# Mutating a minibinder against a Bacillales DUF7669 protein

The target was a DUF7669 domain-containing protein from Bacillales.

Target sequence: MDKKNRTSCRDEMLQVVKQLVKTKGKNEFSAQEVLDEMRSAGTSYKESTIRTHLTSKCCVGTKQHHQTVYDDYARIGHGLYALVHLSDAM

Starting binder sequence: MSFEELKRFLEGLSASELERYMREGARRIQEIAEREVREYEARGDEAGAEEAWRRARELFQEMSWRILREAEAREQ

Modelled complex:
Amino acid sequence: MDKKNRTSCRDEMLQVVKQLVKTKGKNEFSAQEVLDEMRSAGTSYKESTIRTHLTSKCCVGTKQHHQTVYDDYARIGHGLYALVHLSDAM
Amino acid sequence: MSFEELKRFLEGLSASELERYMREGARRIQEIAEREVREYEARGDEAGAEEAWRRARELFQEMSWRILREAEAREQ
């Protein structure tokens, strides 16, 4: 029964990213930073799942990228991401 | 549209309008940045491409911090 109440990859990632941004004092992070923090927190999600969530499923896309499901993150540089809704982290 | 045109448009929004616009604003910033980077890279101008991304980061962070500062002020 415990498995039915597991935090989703999206929700685990949001929790980790909010803490990461707060700790850094900067709304900016890489995929590797997210991966490292999720692993440190004990995630069971695979690297490929985490990367796909950050770079596509949960990232705001252009019209040419139709994979966005959630607007949690935006790409702000080469390999750099940010929370779209920063007030939620603070 | 250019970074400057987008910046002027965003500066004209209230913080609450800006917050509602954040998804589209982020998309627009990314679109402009990717276009300029593509143009700079086509000319072999790596420094120009990095500057376009820096301007994108700067604009995005300015929007984010405006919203946060307004939220803090309302806590008064």
């Amino acid at each position: 029964m415990d498995k039915k109440n597991r935090t989703s990859c999206r929700d685990e990632m949001l929790q980790v990213v909010k803490q990461l941004v707060k700790t850094k004092g900067k709304n900016e992070f890489s995929a590797q930073e997210v991966l490292d923090e999720m692993r440190s927190a004990g995630t069971s999600y695979k690297e490929s799942t985490i990367r796909t969530h950050l770079t596509s499923k949960c990232c705001v896309g252009t019209k040419q990228h139709h994979q966005t499901v959630y607007d949690d993150y935006a790409r702000i540089g080469h390999g750099l991401y940010a929370l779209v809704h920063l007030s939620d982290a603070m | 549209m250019s970074f400057e045109e987008l910046k002027r448009f965003l500066e004209g929004l209230s913080a609450s309008e800006l917050e509602r616009y954040m998804r589209e604003g982020a998309r627009r910033i990314q679109e402009i940045a990717e276009r300029e980077v593509r143009e700079y890279e086509a000319r072999g101008d790596e420094a120009g491409a990095e500057e376009a991304w820096r301007r994108a980061r700067e604009l995005f962070q300015e929007m984010s911090w405006r919203i946060l500062r307004e939220a803090e002020a309302r806590e008064q």

All structures and changes in binding described here were computed predictions, not laboratory measurements.

## p.Arg27Lys

Binder Arg27, on helix 2, lay against target Val60. With lysine there, predicted binding was essentially unchanged, and the starting design remained the template. Lysine kept the contact, suggesting that either long, basic side chain could serve.

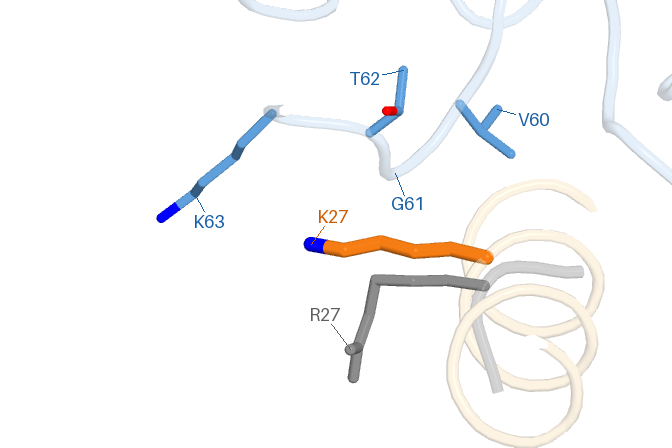
The p.Arg27Lys site, with the old side chain gray, the new one orange, and target Val60, Gly61, Thr62 and Lys63 blue. The close-ups each come from a single predicted structure, whose polar contacts are dashed; the description keeps to bonds found in a majority of the models.

## p.Gln30Met and p.Trp53Asn

Binder Gln30, on helix 2, touched target Thr62, while Trp53, on helix 3, covered target Arg75, Ile76 and Gly77. Under the paired mutations, predicted affinity fell sharply. The mutant could not be placed reliably on the target. Losing the broad indole ring was a plausible cause, though the two effects could not be separated.

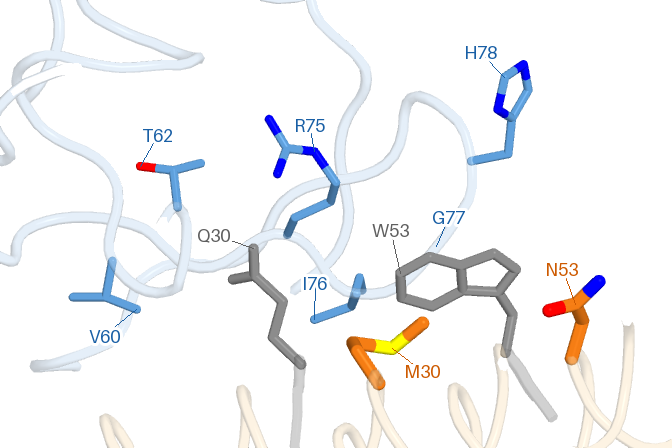
The p.Gln30Met and p.Trp53Asn sites, with target Thr62, Arg75, Ile76 and Gly77.

## p.Gln30Ser

Here binder Gln30, the neighbor of target Thr62, was changed alone. The substitution greatly enhanced predicted affinity, and this mutant became the template. Ser30 hydrogen-bonded to the backbone of target Arg75; binder Ala26 and Phe60 gained contact with target Val84, and binder Leu68 with target Ser87. The shorter side chain probably let the helices settle closer while supplying a well-placed hydroxyl.

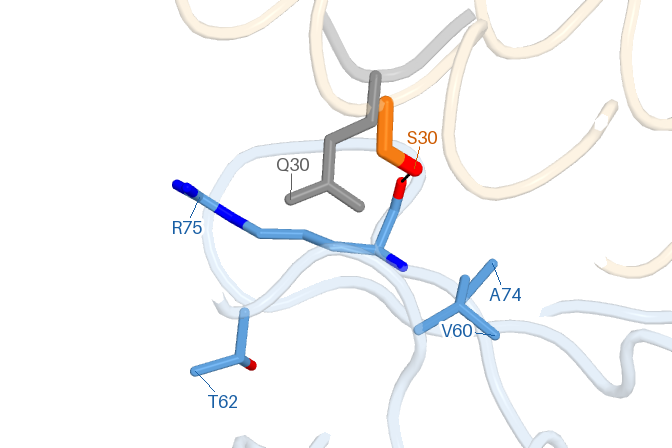
The p.Gln30Ser site, with target Val60, Thr62, Ala74 and Arg75.

## p.Met22Phe

Binder Met22, on helix 2, rested on target Val84. Phenylalanine brought a large predicted regression from the template. The ring met target Leu86 instead, and binder Ser64 lost its contact with that leucine. The rigid ring apparently shifted the interface, at a cost that a new salt bridge from binder Arg27 to target Asp71 did not repay.

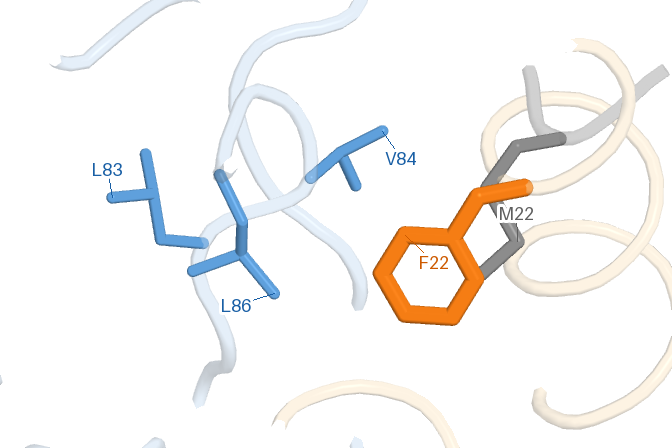
The p.Met22Phe site, with target Leu83, Val84 and Leu86.

## p.Leu68Met

Binder Leu68, on helix 3, sat against target Leu86, Ser87 and Met90. Under this mutation, modelled affinity went down. Methionine kept both hydrophobic partners but lost Ser87, so branched leucine probably fitted this surface better.

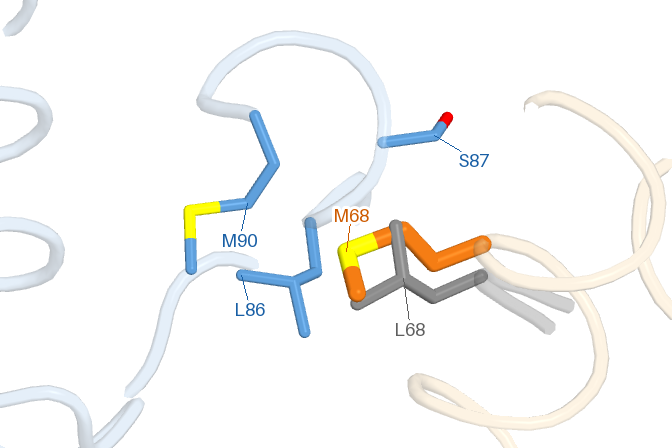
The p.Leu68Met site, with target Leu86, Ser87 and Met90.

## p.Gln61Arg

Binder Gln61, on helix 3, lay against target Asn27 and hydrogen-bonded to its backbone. The substitution reduced predicted affinity. Arginine found no lasting partner, and binder Phe60 and Ser64 lost target Val84 and Leu86, respectively. The neutral amide likely had the right reach to anchor this target loop.

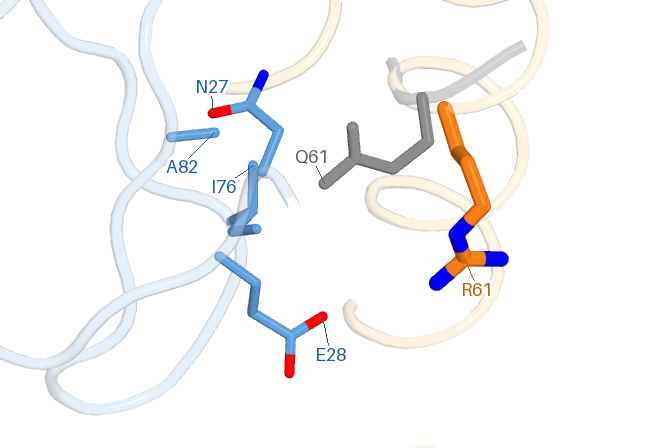
The p.Gln61Arg site, with target Asn27, Glu28, Ile76 and Ala82.

## p.Phe60Met and p.Ile67Val

On binder helix 3, Phe60 contacted target Ala74, Ile76, Ala82 and Val84, while Ile67 grazed target Ser87. The pair improved predicted binding, and both joined Ser30 in the template. Met60 touched only Ile76 and Ala82, Val67 still grazed Ser87, and binder Ser64 gained a hydrogen bond to target Asn27. Flexible methionine may have eased the fit against the target strands, but neither mutation was tested alone.

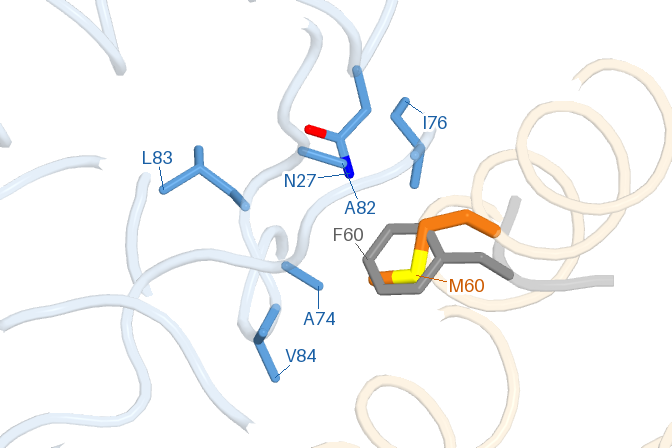
The p.Phe60Met site, with target Asn27, Ala74, Ile76, Ala82 and Val84.

## p.Arg27Val and p.Arg57Leu

Binder Arg27 lay along target Val60 and Gly61, and Arg57, on helix 3, against target Ile76. Under these mutations, computed affinity dropped steeply. Val27 kept only Val60, while Leu57 touched Ile76 and target Glu28. Valine's short reach, its poor helix propensity, or a nonpolar leucine beside a carboxylate could each have contributed.

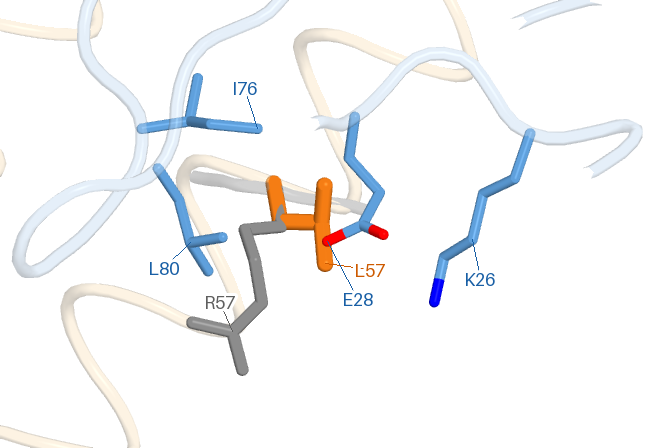
The p.Arg57Leu site, with target Lys26, Glu28, Ile76 and Leu80.

## p.Trp53Thr

Binder Trp53 spanned the target strand from Arg75 to Gly77. Threonine greatly reduced predicted affinity. It reached only Gly77, and a new salt bridge between binder Arg57 and target Glu28 did not compensate. Threonine was probably too small to cover the strand.

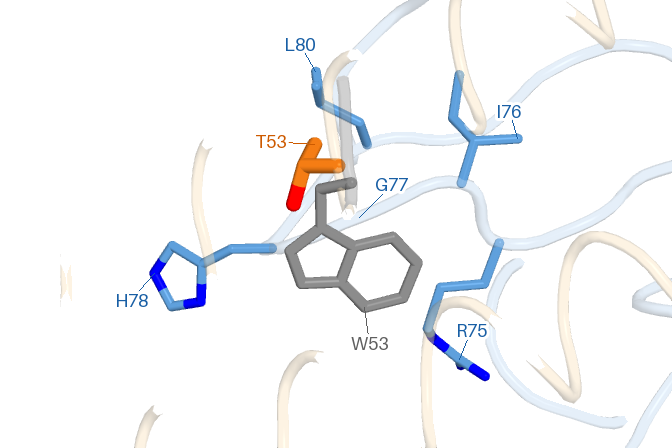
The p.Trp53Thr site, with target Arg75, Ile76, Gly77, His78 and Leu80.

## p.Met22Phe and p.Tyr40Ala

On binder helix 2, Met22 touched target Val84, whereas Tyr40 had no consistent target partner. This mutant was a predicted regression from the template. Phe22 reached both Val84 and Leu86 of the target, but binder Ser64 again lost Leu86, and binder Arg23 no longer lay against target Asp71. The ring may again have disturbed its neighbors, although an indirect effect of Ala40, still off the interface, remained possible.

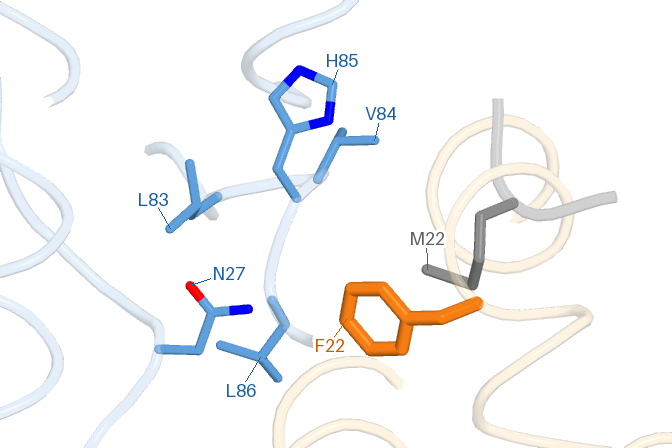
The p.Met22Phe site, with target Asn27, Val84, His85 and Leu86.

## p.Glu31Leu and p.Glu72Ala

Neither binder Glu31, on helix 2, nor Glu72, on helix 3, engaged the target persistently. With both replaced, predicted affinity went down. Leu31 brushed target Gly61 and Ala72 stayed free, while binder Arg27 lost Gly61 and binder Ser64 and Trp65 lost target Leu86. Contacts also formed elsewhere, suggesting a shift to a less favorable seating.

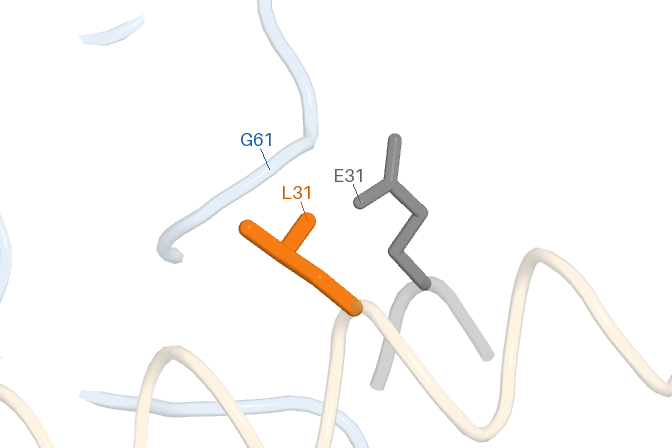
The p.Glu31Leu site, with target Gly61.

## p.Glu62Tyr

Binder Glu62, on helix 3, had no stable partner on the target. The substitution sharply reduced modelled affinity. Tyrosine had no partner either, yet binder Arg27 lost target Gly61, and binder Ser64 and Trp65 lost target Leu86. The effect was presumably indirect, and the contacts did not explain its size.

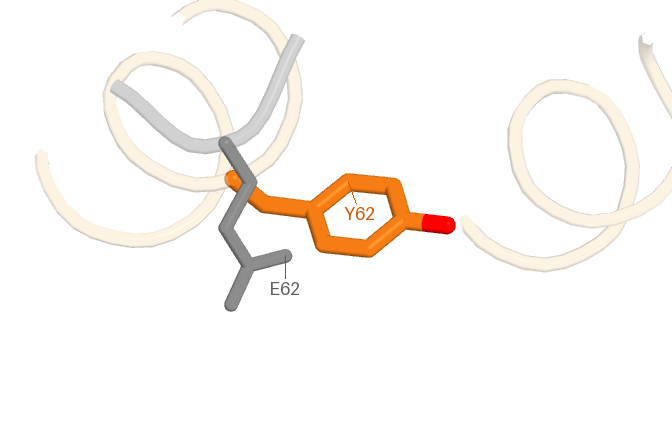
The p.Glu62Tyr site, with no target residue near enough to draw.

## p.Val37Ala and p.Glu46Lys

Binder Val37, on helix 2, and Glu46, on helix 3, both lay outside the contact surface. The double mutant showed essentially no predicted change, and the template was kept. Neither new residue engaged the target, which probably explained why even a charge reversal was tolerated.

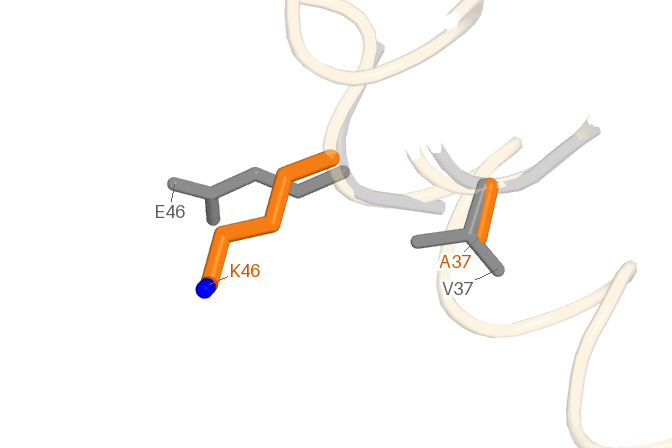
The p.Val37Ala and p.Glu46Lys sites, with no target residue in drawing range.

## p.Val37Ala

Binder Val37, clear of the target, was next shortened alone. Under this mutation, predicted affinity held about steady, and the template stayed. Alanine also made no lasting contact, so the preceding result was unlikely to have hidden two opposing effects.

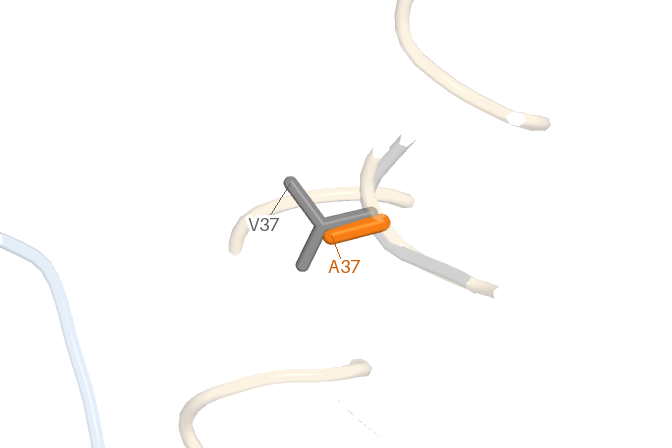
The p.Val37Ala site, with no target residue close enough to show.

## p.Trp65Gly

Binder Trp65, on helix 3, leaned on target Leu86. The substitution reduced predicted affinity. Glycine lost that contact, as did binder Ser64, although binder Arg23 gained a backbone-to-backbone hydrogen bond with target Val84. Glycine probably both uncovered the leucine and loosened the helix.

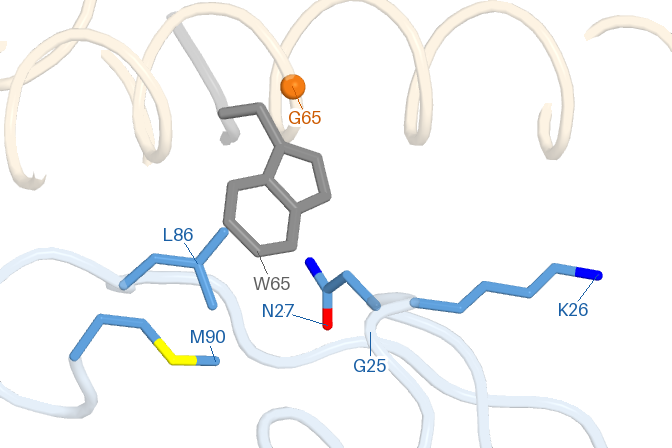
The p.Trp65Gly site, with target Gly25, Lys26, Asn27, Leu86 and Met90.

## p.Trp53Tyr

Binder Trp53, over target Arg75, Ile76 and Gly77, was exchanged for a smaller aromatic. The result was a large regression in predicted binding. Tyrosine kept Ile76 and Gly77 but traded Arg75 for target His78. Together with the threonine result, this suggested that the size and shape of the indole mattered, beyond aromaticity alone.

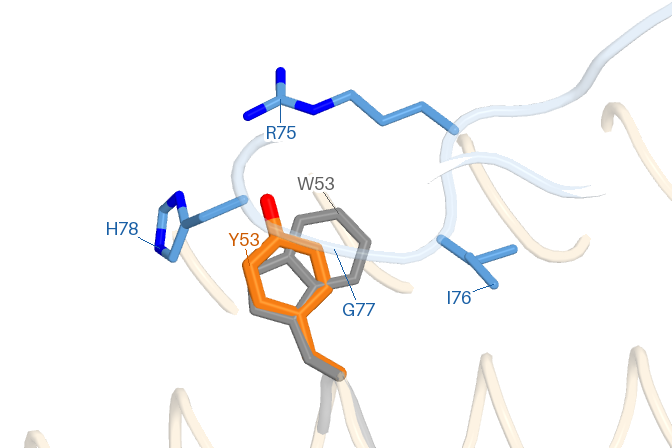
The p.Trp53Tyr site, with target Arg75, Ile76, Gly77 and His78.

## The final design: p.Gln30Ser, p.Phe60Met and p.Ile67Val

The best design carried these three mutations. Its interface was modelled with confidence, and its predicted binding was far better than that of the starting design.

Final binder sequence: MSFEELKRFLEGLSASELERYMREGARRISEIAEREVREYEARGDEAGAEEAWRRARELMQEMSWRVLREAEAREQ

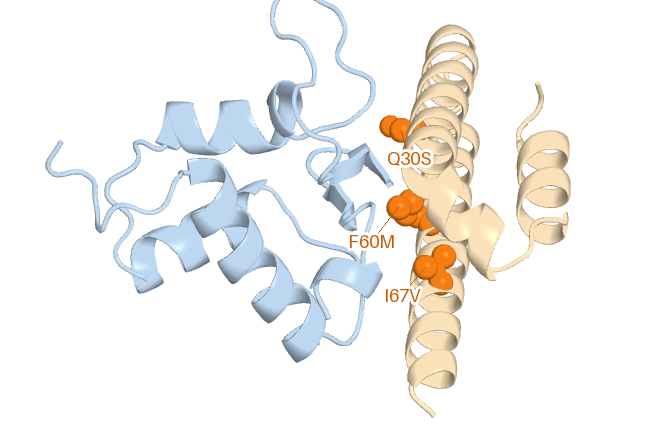
The whole final complex, with the target pale blue, the binder pale orange and the side chains that differ from the start as orange spheres.

## What the predictions favored

Along the target's Arg75 to Gly77 strand, the predictions favored a binder with tryptophan at 53 and a small hydrogen-bonding serine at 30. Binder Glu34, never varied, added a salt bridge to Arg75. Methionine at 60, tested only together with Val67, suited target Ile76 and Ala82, while binder Gln61 and Ser64 supplied neutral polar partners for target Asn27. The hydrophobic patch of target Val84, Leu86 and Met90 was best served by binder Met22, Trp65 and Leu68. At binder position 27, arginine or lysine served beside target Val60.

The predictions disfavored smaller residues at binder position 53, phenylalanine at 22, arginine at 61, glycine at 65, methionine at 68, and nonpolar replacements for Arg27 and Arg57 together. Positions off the interface were not automatically safe: changes at 37 and 46 were tolerated, but replacing Glu62, or Glu31 and Glu72 together, was costly. Every mutant that lost the contact between binder Ser64 and target Leu86 fared worse, so the predictions favored preserving that fit over collecting new contacts elsewhere.